# Designing a helical minibinder against a Chloroflexota YlbF family regulator

This site on a YlbF family regulator from Chloroflexota poses a problem of mixed chemistry. Its largely helical surface is rich in leucine, methionine, valine and alanine, but acidic and basic side chains lie among them. A binder has to cover the nonpolar stretches while accommodating the charges nearby.

Target sequence: MPTTNVTAEISVDDLLSAVAKLDETELARFEVGYEQIWLHRRSVSDPEAMEIVDSHRLSPQQQVRLRELLFKNREDSLTAAEEQELDSYMTTMDQALEDTAAELLRLAASRQQIPQTTP

The starting binder is a 66-residue minibinder that presents two helices to the site.

Starting sequence: SDDFFDKLDATEKMLLKMISKIFKVYEELIEIVEENNDDDDEEEEEELRSAENIIIILIPRVLSFL

Predicted structure:
Amino acid sequence: MPTTNVTAEISVDDLLSAVAKLDETELARFEVGYEQIWLHRRSVSDPEAMEIVDSHRLSPQQQVRLRELLFKNREDSLTAAEEQELDSYMTTMDQALEDTAAELLRLAASRQQIPQTTP
Amino acid sequence: SDDFFDKLDATEKMLLKMISKIFKVYEELIEIVEENNDDDDEEEEEELRSAENIIIILIPRVLSFL
Repeated sequence: MPTTNVTAEISVDDLLSAVAKLDETELARFEVGYEQIWLHRRSVSDPEAMEIVDSHRLSPQQQVRLRELLFKNREDSLTAAEEQELDSYMTTMDQALEDTAAELLRLAASRQQIPQTTP
Repeated sequence: SDDFFDKLDATEKMLLKMISKIFKVYEELIEIVEENNDDDDEEEEEELRSAENIIIILIPRVLSFL
């Protein structure tokens, strides 16, 4: 993927290397910023949908912890406390996904309220 | 151990369930748009893009485990 419009000193690999050095707080801030840029470049602007999705979002720290727990689960290295912690995340995530989906579908249906005047 | 296989299976099932829900939401969004619009007019194209935008917002958040 050679994009030659960037200066020769900055490649995508260089950017990824810099991002890899961020601590967890900085990485979370970068991820939010990148999502905004990504949406903007695709001309995506739907504040109502974004608010719905954001309202069910785990914190960046929770997302990192969940990834660690899932990795430990694959390695069969979870403690009993960690098993309970993972179960709690899985329950929360399942409910959050169901609620998010239902709210998005209600939003879409409300946007399609066009009166039927005749057959 | 038996717990290892069960936990891995449950984790994989949750991820697949999340991905399946995204596809189901997309299908239902498209169905809503198609029921309110005629075939290829410009209004349908804008409504389809709006539905795609909702999915574009949803995908990264689901894949990063909401």

All structures and binding effects here come from computation, not measurement. Every mutation is in the binder, and each mutant is built from and compared with the baseline, meaning the best design up to that point.

## 1. Glu44→Tyr/Glu47→Ala

The Glu44→Tyr/Glu47→Ala mutant is built from the starting design and is predicted to be the stronger binder. The mutated sites hardly explain why: position 44 has no steady target contact in either form, and position 47 only grazes target Gln112. Elsewhere, binder Asn37 gains a hydrogen bond to that glutamine, and binder Ile57 reaches target Ala49. Removing two charges from a very acidic stretch may help the binder settle. Both mutations enter the baseline.

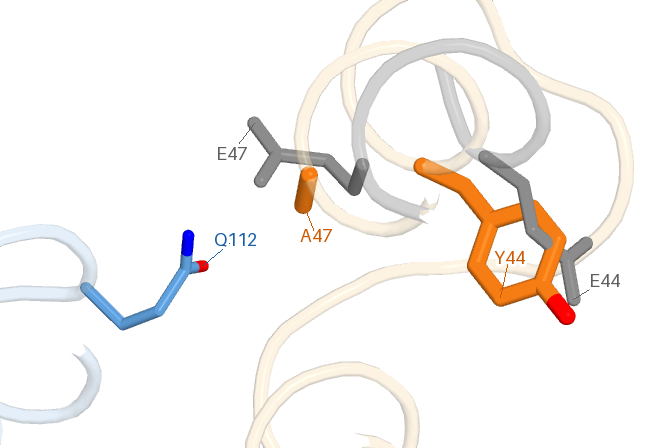
Glu47→Ala and Glu44→Tyr are shown with target Gln112, with old side chains in gray, new ones in orange and target residues in blue. Throughout, dashed lines are the polar contacts of just the one model drawn; a bond that most other predictions lack is treated as absent in the text.

## 2. Lys21→Ala/Pro60→Val

If Lys21→Ala/Pro60→Val is applied, predicted binding goes up. Ala21 keeps the packing on target Leu97 but gives up the salt bridge to Glu98. Val60 touches target Trp38, as proline did, and adds Glu35. Binder Lys17 gains packing on target Asp94, while binder Met18 loses packing on target Met93 and binder Ile56 loses a backbone hydrogen bond to target Trp38. Replacing proline plausibly steadies the second helix, though neither mutation is tested alone. Both are carried forward.

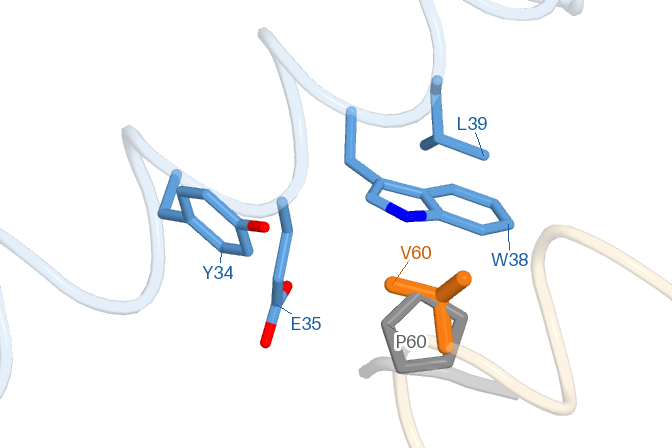
Pro60→Val is shown with target Tyr34, Glu35, Trp38 and Leu39.

## 3. Ser50→Thr/Val62→Pro/Phe65→Asp

The computed binding call for Ser50→Thr/Val62→Pro/Phe65→Asp is a loss. Position 50 trades its hydrogen bond to target Arg111 for packing, and Asp65 gives up the phenylalanine's contact with target Met93. The pose shifts, with Pro62 making a backbone hydrogen bond and Asp65 a salt bridge to target Arg57. These polar gains apparently cannot offset the lost contacts and a proline within the helix. The baseline stands.

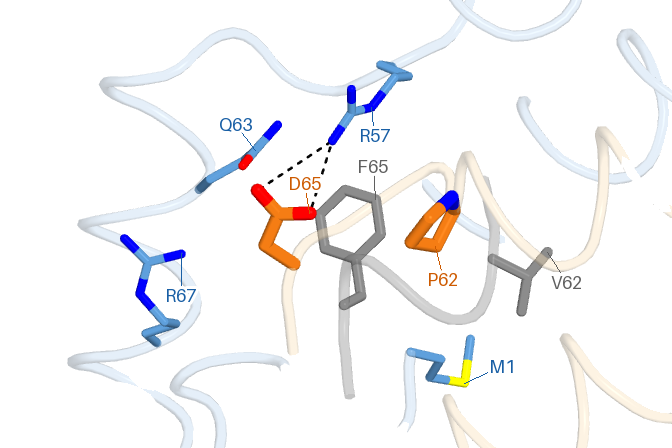
Phe65→Asp and Val62→Pro are shown near target Arg57, Gln63 and Arg67, with the old binder laid onto the new pose.

## 4. Ala10→Lys/Lys17→Val

The predicted grip of the Ala10→Lys/Lys17→Val mutant neither tightens nor loosens appreciably. Lys10 retains target Met90, adds Leu86 and forms a salt bridge with Asp87. Val17, however, only brushes target Asp94, where lysine both packed and paired its charge. One salt bridge replaces another, so the effects may cancel. Neither mutation is kept.

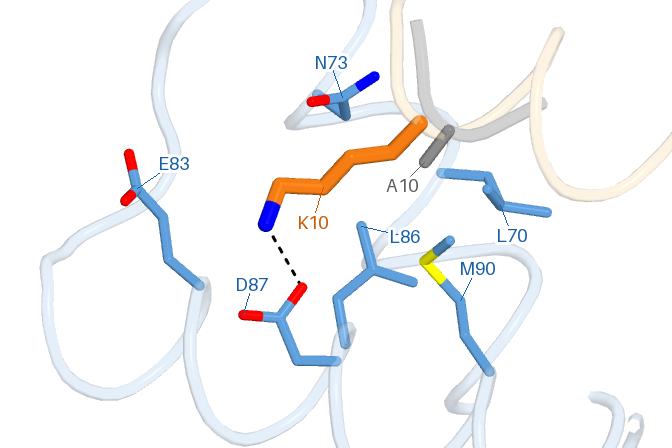
Ala10→Lys is shown with target residues including Leu86, Asp87 and Met90.

## 5. Met14→Tyr/Ile57→Leu

Built from the baseline, Met14→Tyr/Ile57→Leu is much the weaker binder in the prediction. Tyr14 keeps target Met90 and Met93 but loses Leu66. Leu57 stays on target Leu39, Val44, Ala49 and Met50 but loses Asp46. Binder Ile32 also leaves target Ala108, and binder Ser64 loses its backbone hydrogen bond to target Arg67. Both replacements are largely hydrophobic, which suggests that shape matters at one or both positions. They are discarded.

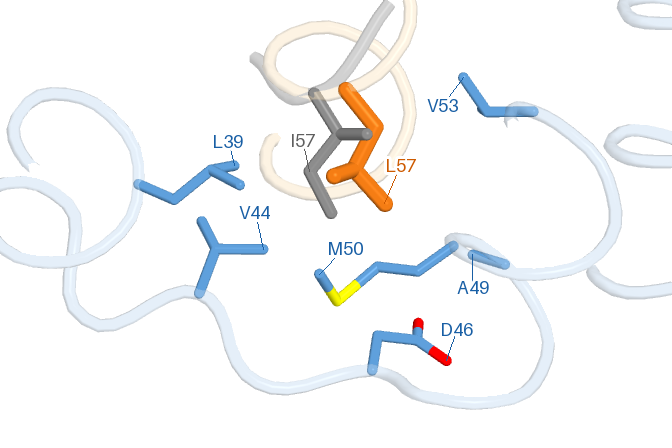
Ile57→Leu is shown with target Leu39, Val44, Asp46, Ala49, Met50 and Val53.

## 6. Met14→Phe/Leu29→Met

With Met14→Phe/Leu29→Met applied, binding is expected to go down. Met29 extends beyond target Leu105 to Leu104 and Ala108, but Phe14 loses target Leu66, just as tyrosine did. A flexible methionine may follow this surface better than a rigid ring, although both aromatic replacements come with another mutation. The baseline is unchanged.

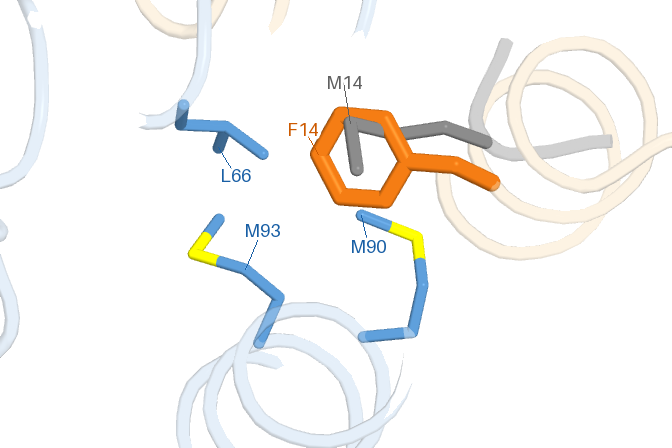
Met14→Phe is shown with target Leu66, Met90 and Met93.

## 7. Asn37→Asp/Ala47→Met/Phe65→Leu

For Asn37→Asp/Ala47→Met/Phe65→Leu, the predicted call is a loss. Asp37, which lacks asparagine's side-chain donor, drops the hydrogen bond to target Gln112. Met47 now packs on that glutamine, but binder Asn36 leaves it, and binder Ile32 leaves target Ala108. Leu65 keeps target Met93 and swaps Gln63 for Arg57, while binder Val62 gains target Leu97. The disturbance around target Gln112 is one plausible cost. None of these mutations is retained.

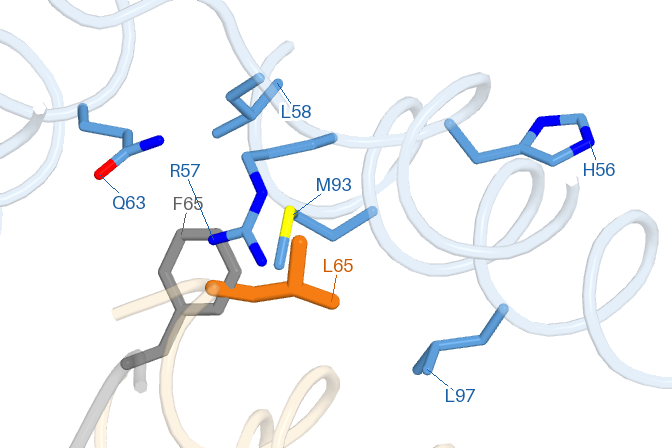
Phe65→Leu is shown with target residues including Arg57, Gln63 and Met93.

## 8. Asp9→Thr/Phe23→Asp/Asn53→Ala

The modelled grip of Asp9→Thr/Phe23→Asp/Asn53→Ala loosens. Ala53 only skims target Val44 and Asp46, whereas asparagine packed against Val44. Position 9 is marginal near target Asn73 in either form, and position 23 has no steady target contact. The shorter side chain at 53 may be responsible, or aspartate at 23 may destabilize the binder's first helix. The baseline stays.

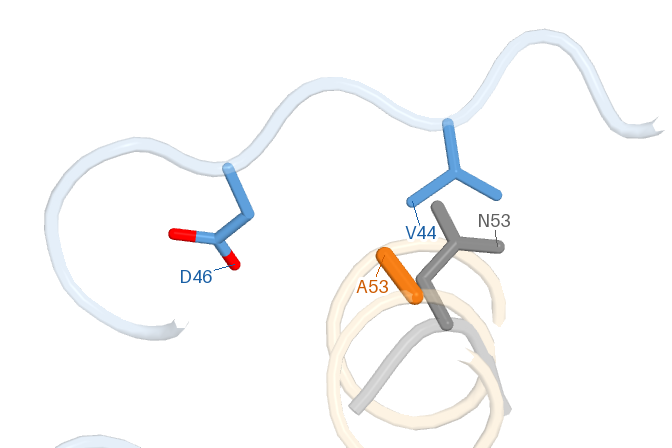
Asn53→Ala is shown with target Val44 and Asp46.

## 9. Ile57→Trp/Leu58→Phe/Ser64→Tyr

The Ile57→Trp/Leu58→Phe/Ser64→Tyr mutant is predicted to be a far weaker binder than the baseline. Phe58 spreads from target Leu104 onto Leu97, Thr100 and Ala101, and Tyr64 packs on target Glu35, Arg57 and Gln63. Yet Trp57 loses target Val44 and Asp46, position 64 loses its backbone hydrogen bond to target Arg67, and binder Ala21 leaves target Leu97. The added bulk may keep the helices from seating properly. The mutant is set aside.

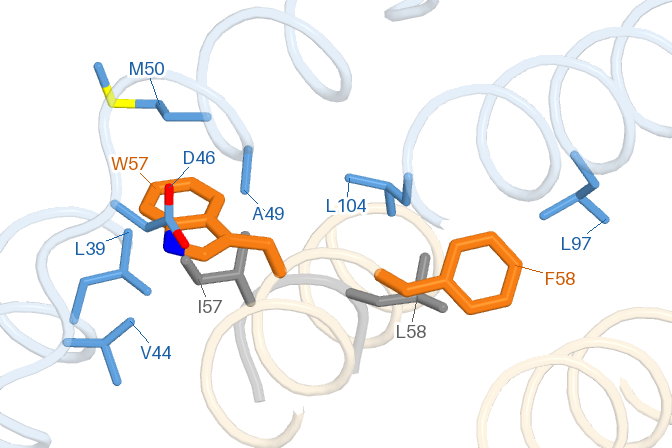
Ile57→Trp and Leu58→Phe are shown with target residues including Leu39, Val44, Met50 and Leu104.

## 10. Ile32→Thr/Ile57→Trp

If Ile32→Thr/Ile57→Trp is applied, predicted binding falls sharply. The mutant cannot be placed on the target with confidence, so its contacts are unknown. In the baseline, binder Ile32 covers target Ala108, Ala109 and Gln112, while binder Ile57 lies against the patch around target Leu39 and Met50. Making one smaller and more polar and the other much larger may undermine both anchors. Both isoleucines stay.

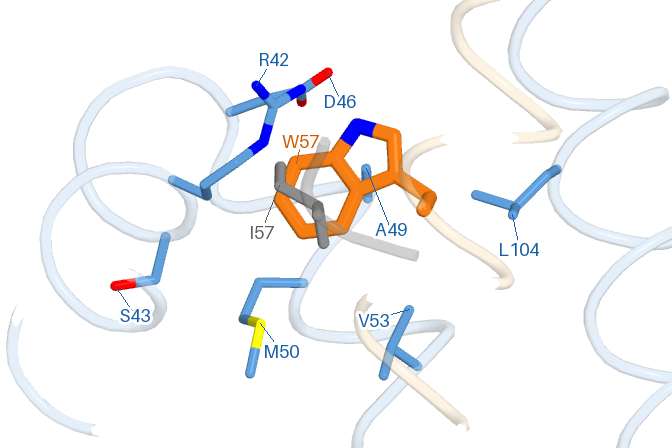
Ile57→Trp is shown with target residues including Asp46, Ala49, Met50 and Val53.

## 11. Lys13→Val/Ile54→Met/Ile56→His

The computed call for Lys13→Val/Ile54→Met/Ile56→His is a large loss. Val13 gains firmer contact with target Met90, but Met54 moves from target Leu104 to Leu107, Ala108 and Arg111, and His56 moves from target Val44 to Arg42. Binder Asn53 also leaves target Val44, and binder Val60 trades target Trp38 for Leu39. The second helix seems to lose its hydrophobic footing. The baseline is retained.

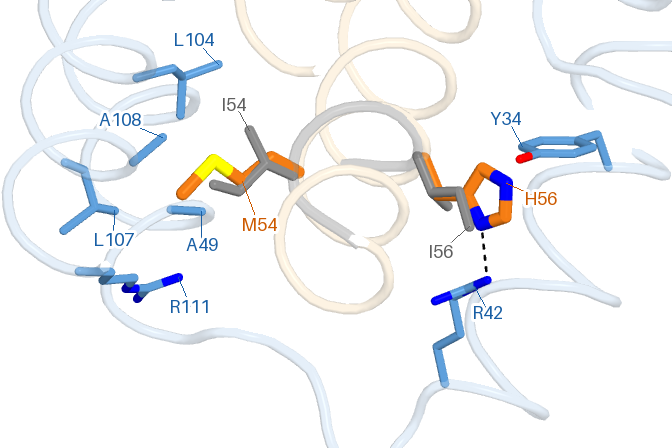
Ile54→Met and Ile56→His are shown near target Arg42, Leu104, Leu107 and Arg111, with the old binder laid onto the new pose.

## 12. Asn36→Lys/Leu58→Glu/Phe65→Ile

The predicted grip of Asn36→Lys/Leu58→Glu/Phe65→Ile loosens greatly. Glu58 still meets target Leu104, but placing a carboxylate against a nonpolar side chain probably costs hydration with no charged partner in return. Lys36 loses target Ile114, and Ile65 keeps target Met93 but loses Gln63. Binder Ile32 and Asn37 also lose their respective contacts with target Ala108 and Gln112. Nothing is carried forward.

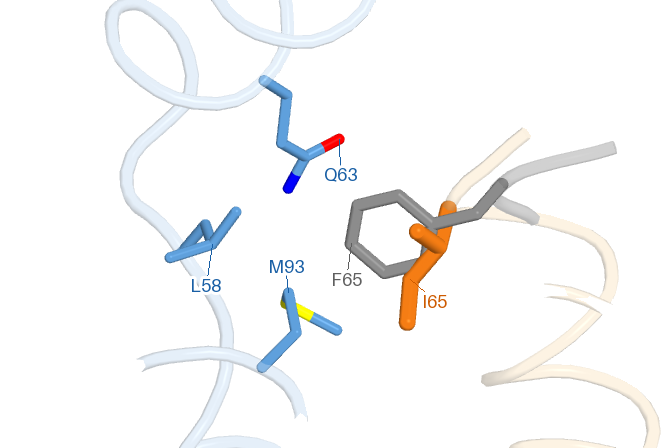
Phe65→Ile is shown with target Leu58, Gln63 and Met93.

## 13. Ala10→Asn/Ile54→Leu

Made from the baseline, Ala10→Asn/Ile54→Leu is computed to be the weaker binder. Asn10 only grazes target Asn73 and Met90, where alanine packed on Met90, and binder Lys17 loses packing on target Asp94. Leu54 abandons target Leu104 for Ala108. Methionine also left Leu104, suggesting that isoleucine's branching close to the backbone suits this contact. The baseline holds.

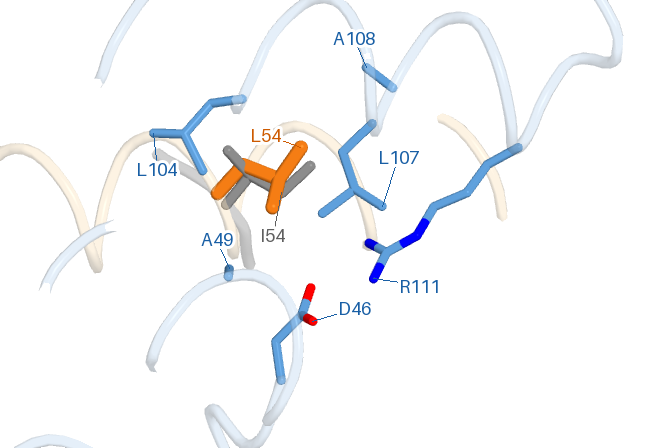
Ile54→Leu is shown with target residues including Leu104, Leu107 and Ala108.

## 14. Asn36→Gln/Arg61→Trp/Leu63→Arg

With Asn36→Gln/Arg61→Trp/Leu63→Arg applied, binding is expected to rise sharply. In the baseline, binder Arg61 packs on target Val53 but sits near the like charge of target Arg57. Trp61 removes that pairing, hydrogen-bonds to the backbone of target Val53, and packs on Val53, His56, Ala96, Leu97 and Thr100. An indole suits such a spot, offering a broad nonpolar face and a hydrogen-bond donor.

Gln36 keeps target Gln112 and Ile114, and position 63 still has no steady target contact. Binder Met14, Lys17 and Ile32 gain target Leu70, Met93 and Ile114, respectively. Trp61 is the likeliest contributor, though it is not isolated. All three mutations join the baseline.

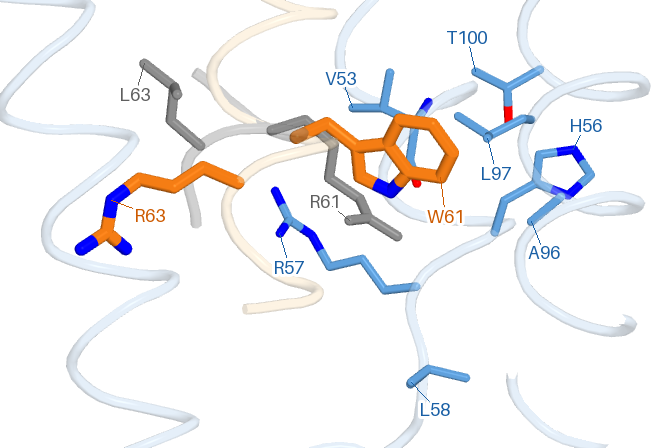
Arg61→Trp and Leu63→Arg are shown with target residues including Val53, His56, Arg57, Leu97 and Thr100.

## 15. Ala10→Val/Met18→Leu/Val25→Tyr

For Ala10→Val/Met18→Leu/Val25→Tyr, the predicted call is a large loss. Each position gains packing: Val10 adds target Leu70, Asn73 and Met90, Leu18 settles on target Met93 and Leu97, and Tyr25 extends from target Ala101 to Leu104 and Leu105. Yet binder Lys17, Ile32 and Ser50 lose their respective contacts with target Met93, Ala108 and Arg111. Extra bulk on the first helix may wedge other parts of the interface apart. The mutations are dropped.

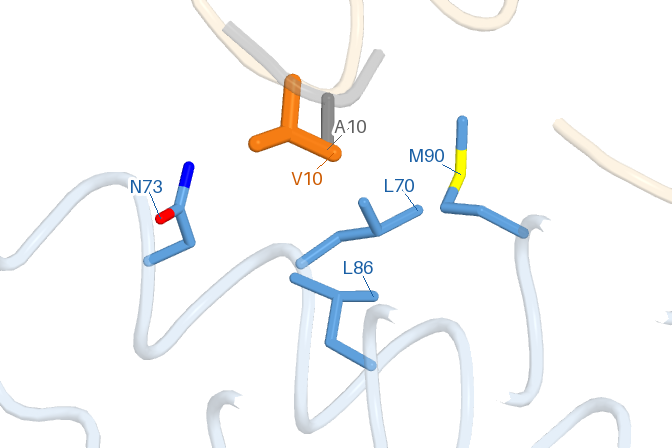
Ala10→Val is shown with target Leu70, Asn73, Leu86 and Met90.

## 16. Asn53→Leu/Leu66→Tyr

The modelled grip of Asn53→Leu/Leu66→Tyr loosens. Leu53 still packs on target Val44, and Tyr66 keeps the backbone hydrogen bond to target Arg67, so the direct contacts do not explain the result. Target Leu39 exchanges binder Ile57 for binder Val60, and binder Lys17 leaves target Met93, which hints at a less favorable seating. The baseline remains.

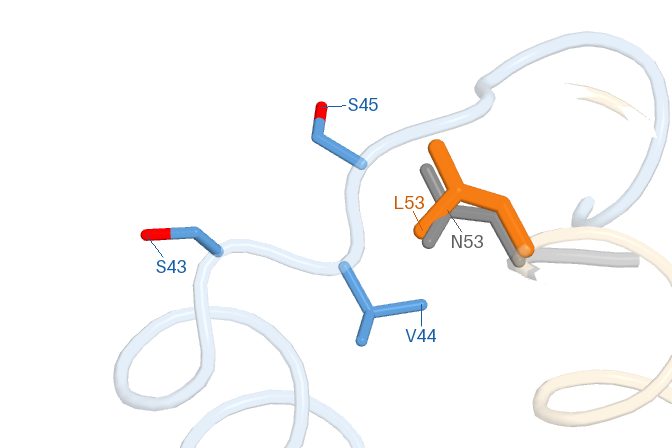
Asn53→Leu is shown with target Ser43, Val44 and Ser45.

## 17. Ile57→Tyr/Leu58→Ile

The Ile57→Tyr/Leu58→Ile mutant is predicted to bind far more weakly than the baseline. Tyr57 hydrogen-bonds to the backbone of target Val44 and Asp46 and reaches Leu104, but stops packing on Val44. Ile58 moves from target Leu104 to Ala101. Binder Trp61 gains a hydrogen bond to the backbone of target His56, while binder Ile32 loses target Ala108 and Ala109, and binder Lys17 loses target Met93. The new hydrogen bonds apparently do not repay the disturbed packing. Neither mutation is kept.

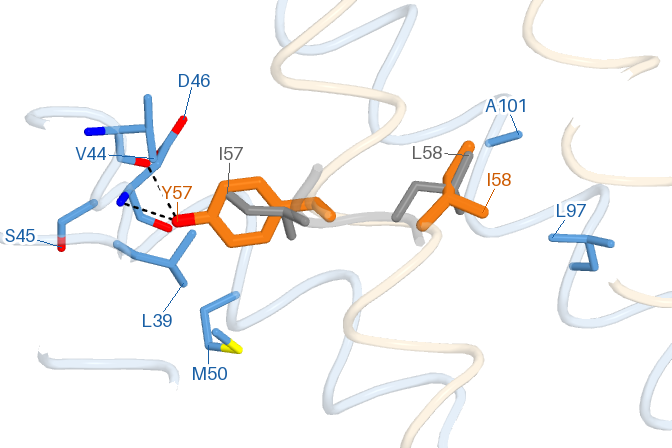
Ile57→Tyr and Leu58→Ile are shown with target residues including Val44, Asp46, Met50 and Ala101.

## What this target wants from a binder

The best design is mutant 14, which carries Lys21→Ala/Asn36→Gln/Glu44→Tyr/Glu47→Ala/Pro60→Val/Arg61→Trp/Leu63→Arg. It has a confidently modelled interface and is predicted to bind far better than the starting design.

Final sequence: SDDFFDKLDATEKMLLKMISAIFKVYEELIEIVEEQNDDDDEEYEEALRSAENIIIILIVWVRSFL

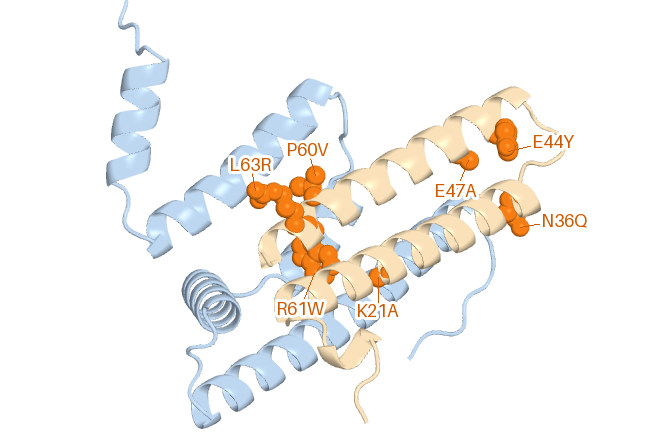
The final complex is shown with the target in pale blue, the binder in pale orange and side chains that differ from the start as orange spheres.

Because mutations always come in groups, preferences at single positions are inferences. On the binder's second helix, the predictions favor tryptophan at 61, between target Val53 and Leu97, and isoleucine at 57, against target Leu39, Val44 and Met50. Every mutant that replaces Ile57, even with leucine, fares far worse. Binder Ile54 and Leu58 cover target Leu104, while binder Ile56, Val60 and Phe65 supply nonpolar surface for target Val44, Trp38 and Met93, respectively.

On the first helix, the predictions favor a flexible methionine at 14, against target Met90 and Met93, and aliphatic residues at 25, 29 and 32, along target Ala101, Leu105 and Ala108. Polar support comes from binder Lys17 with target Asp94, binder Asn37 with target Gln112, binder Ser50 with target Arg111, and backbone hydrogen bonds from the binder's tail to target Arg67.

The predictions argue against rings at binder positions 14 and 57, acids at 58 and 65, proline in the second helix, and positive charge beside target Arg57. Above all, they favor side chains that add contact while leaving the rest of the interface seated, since extra packing or hydrogen bonds in one place repeatedly accompany losses elsewhere.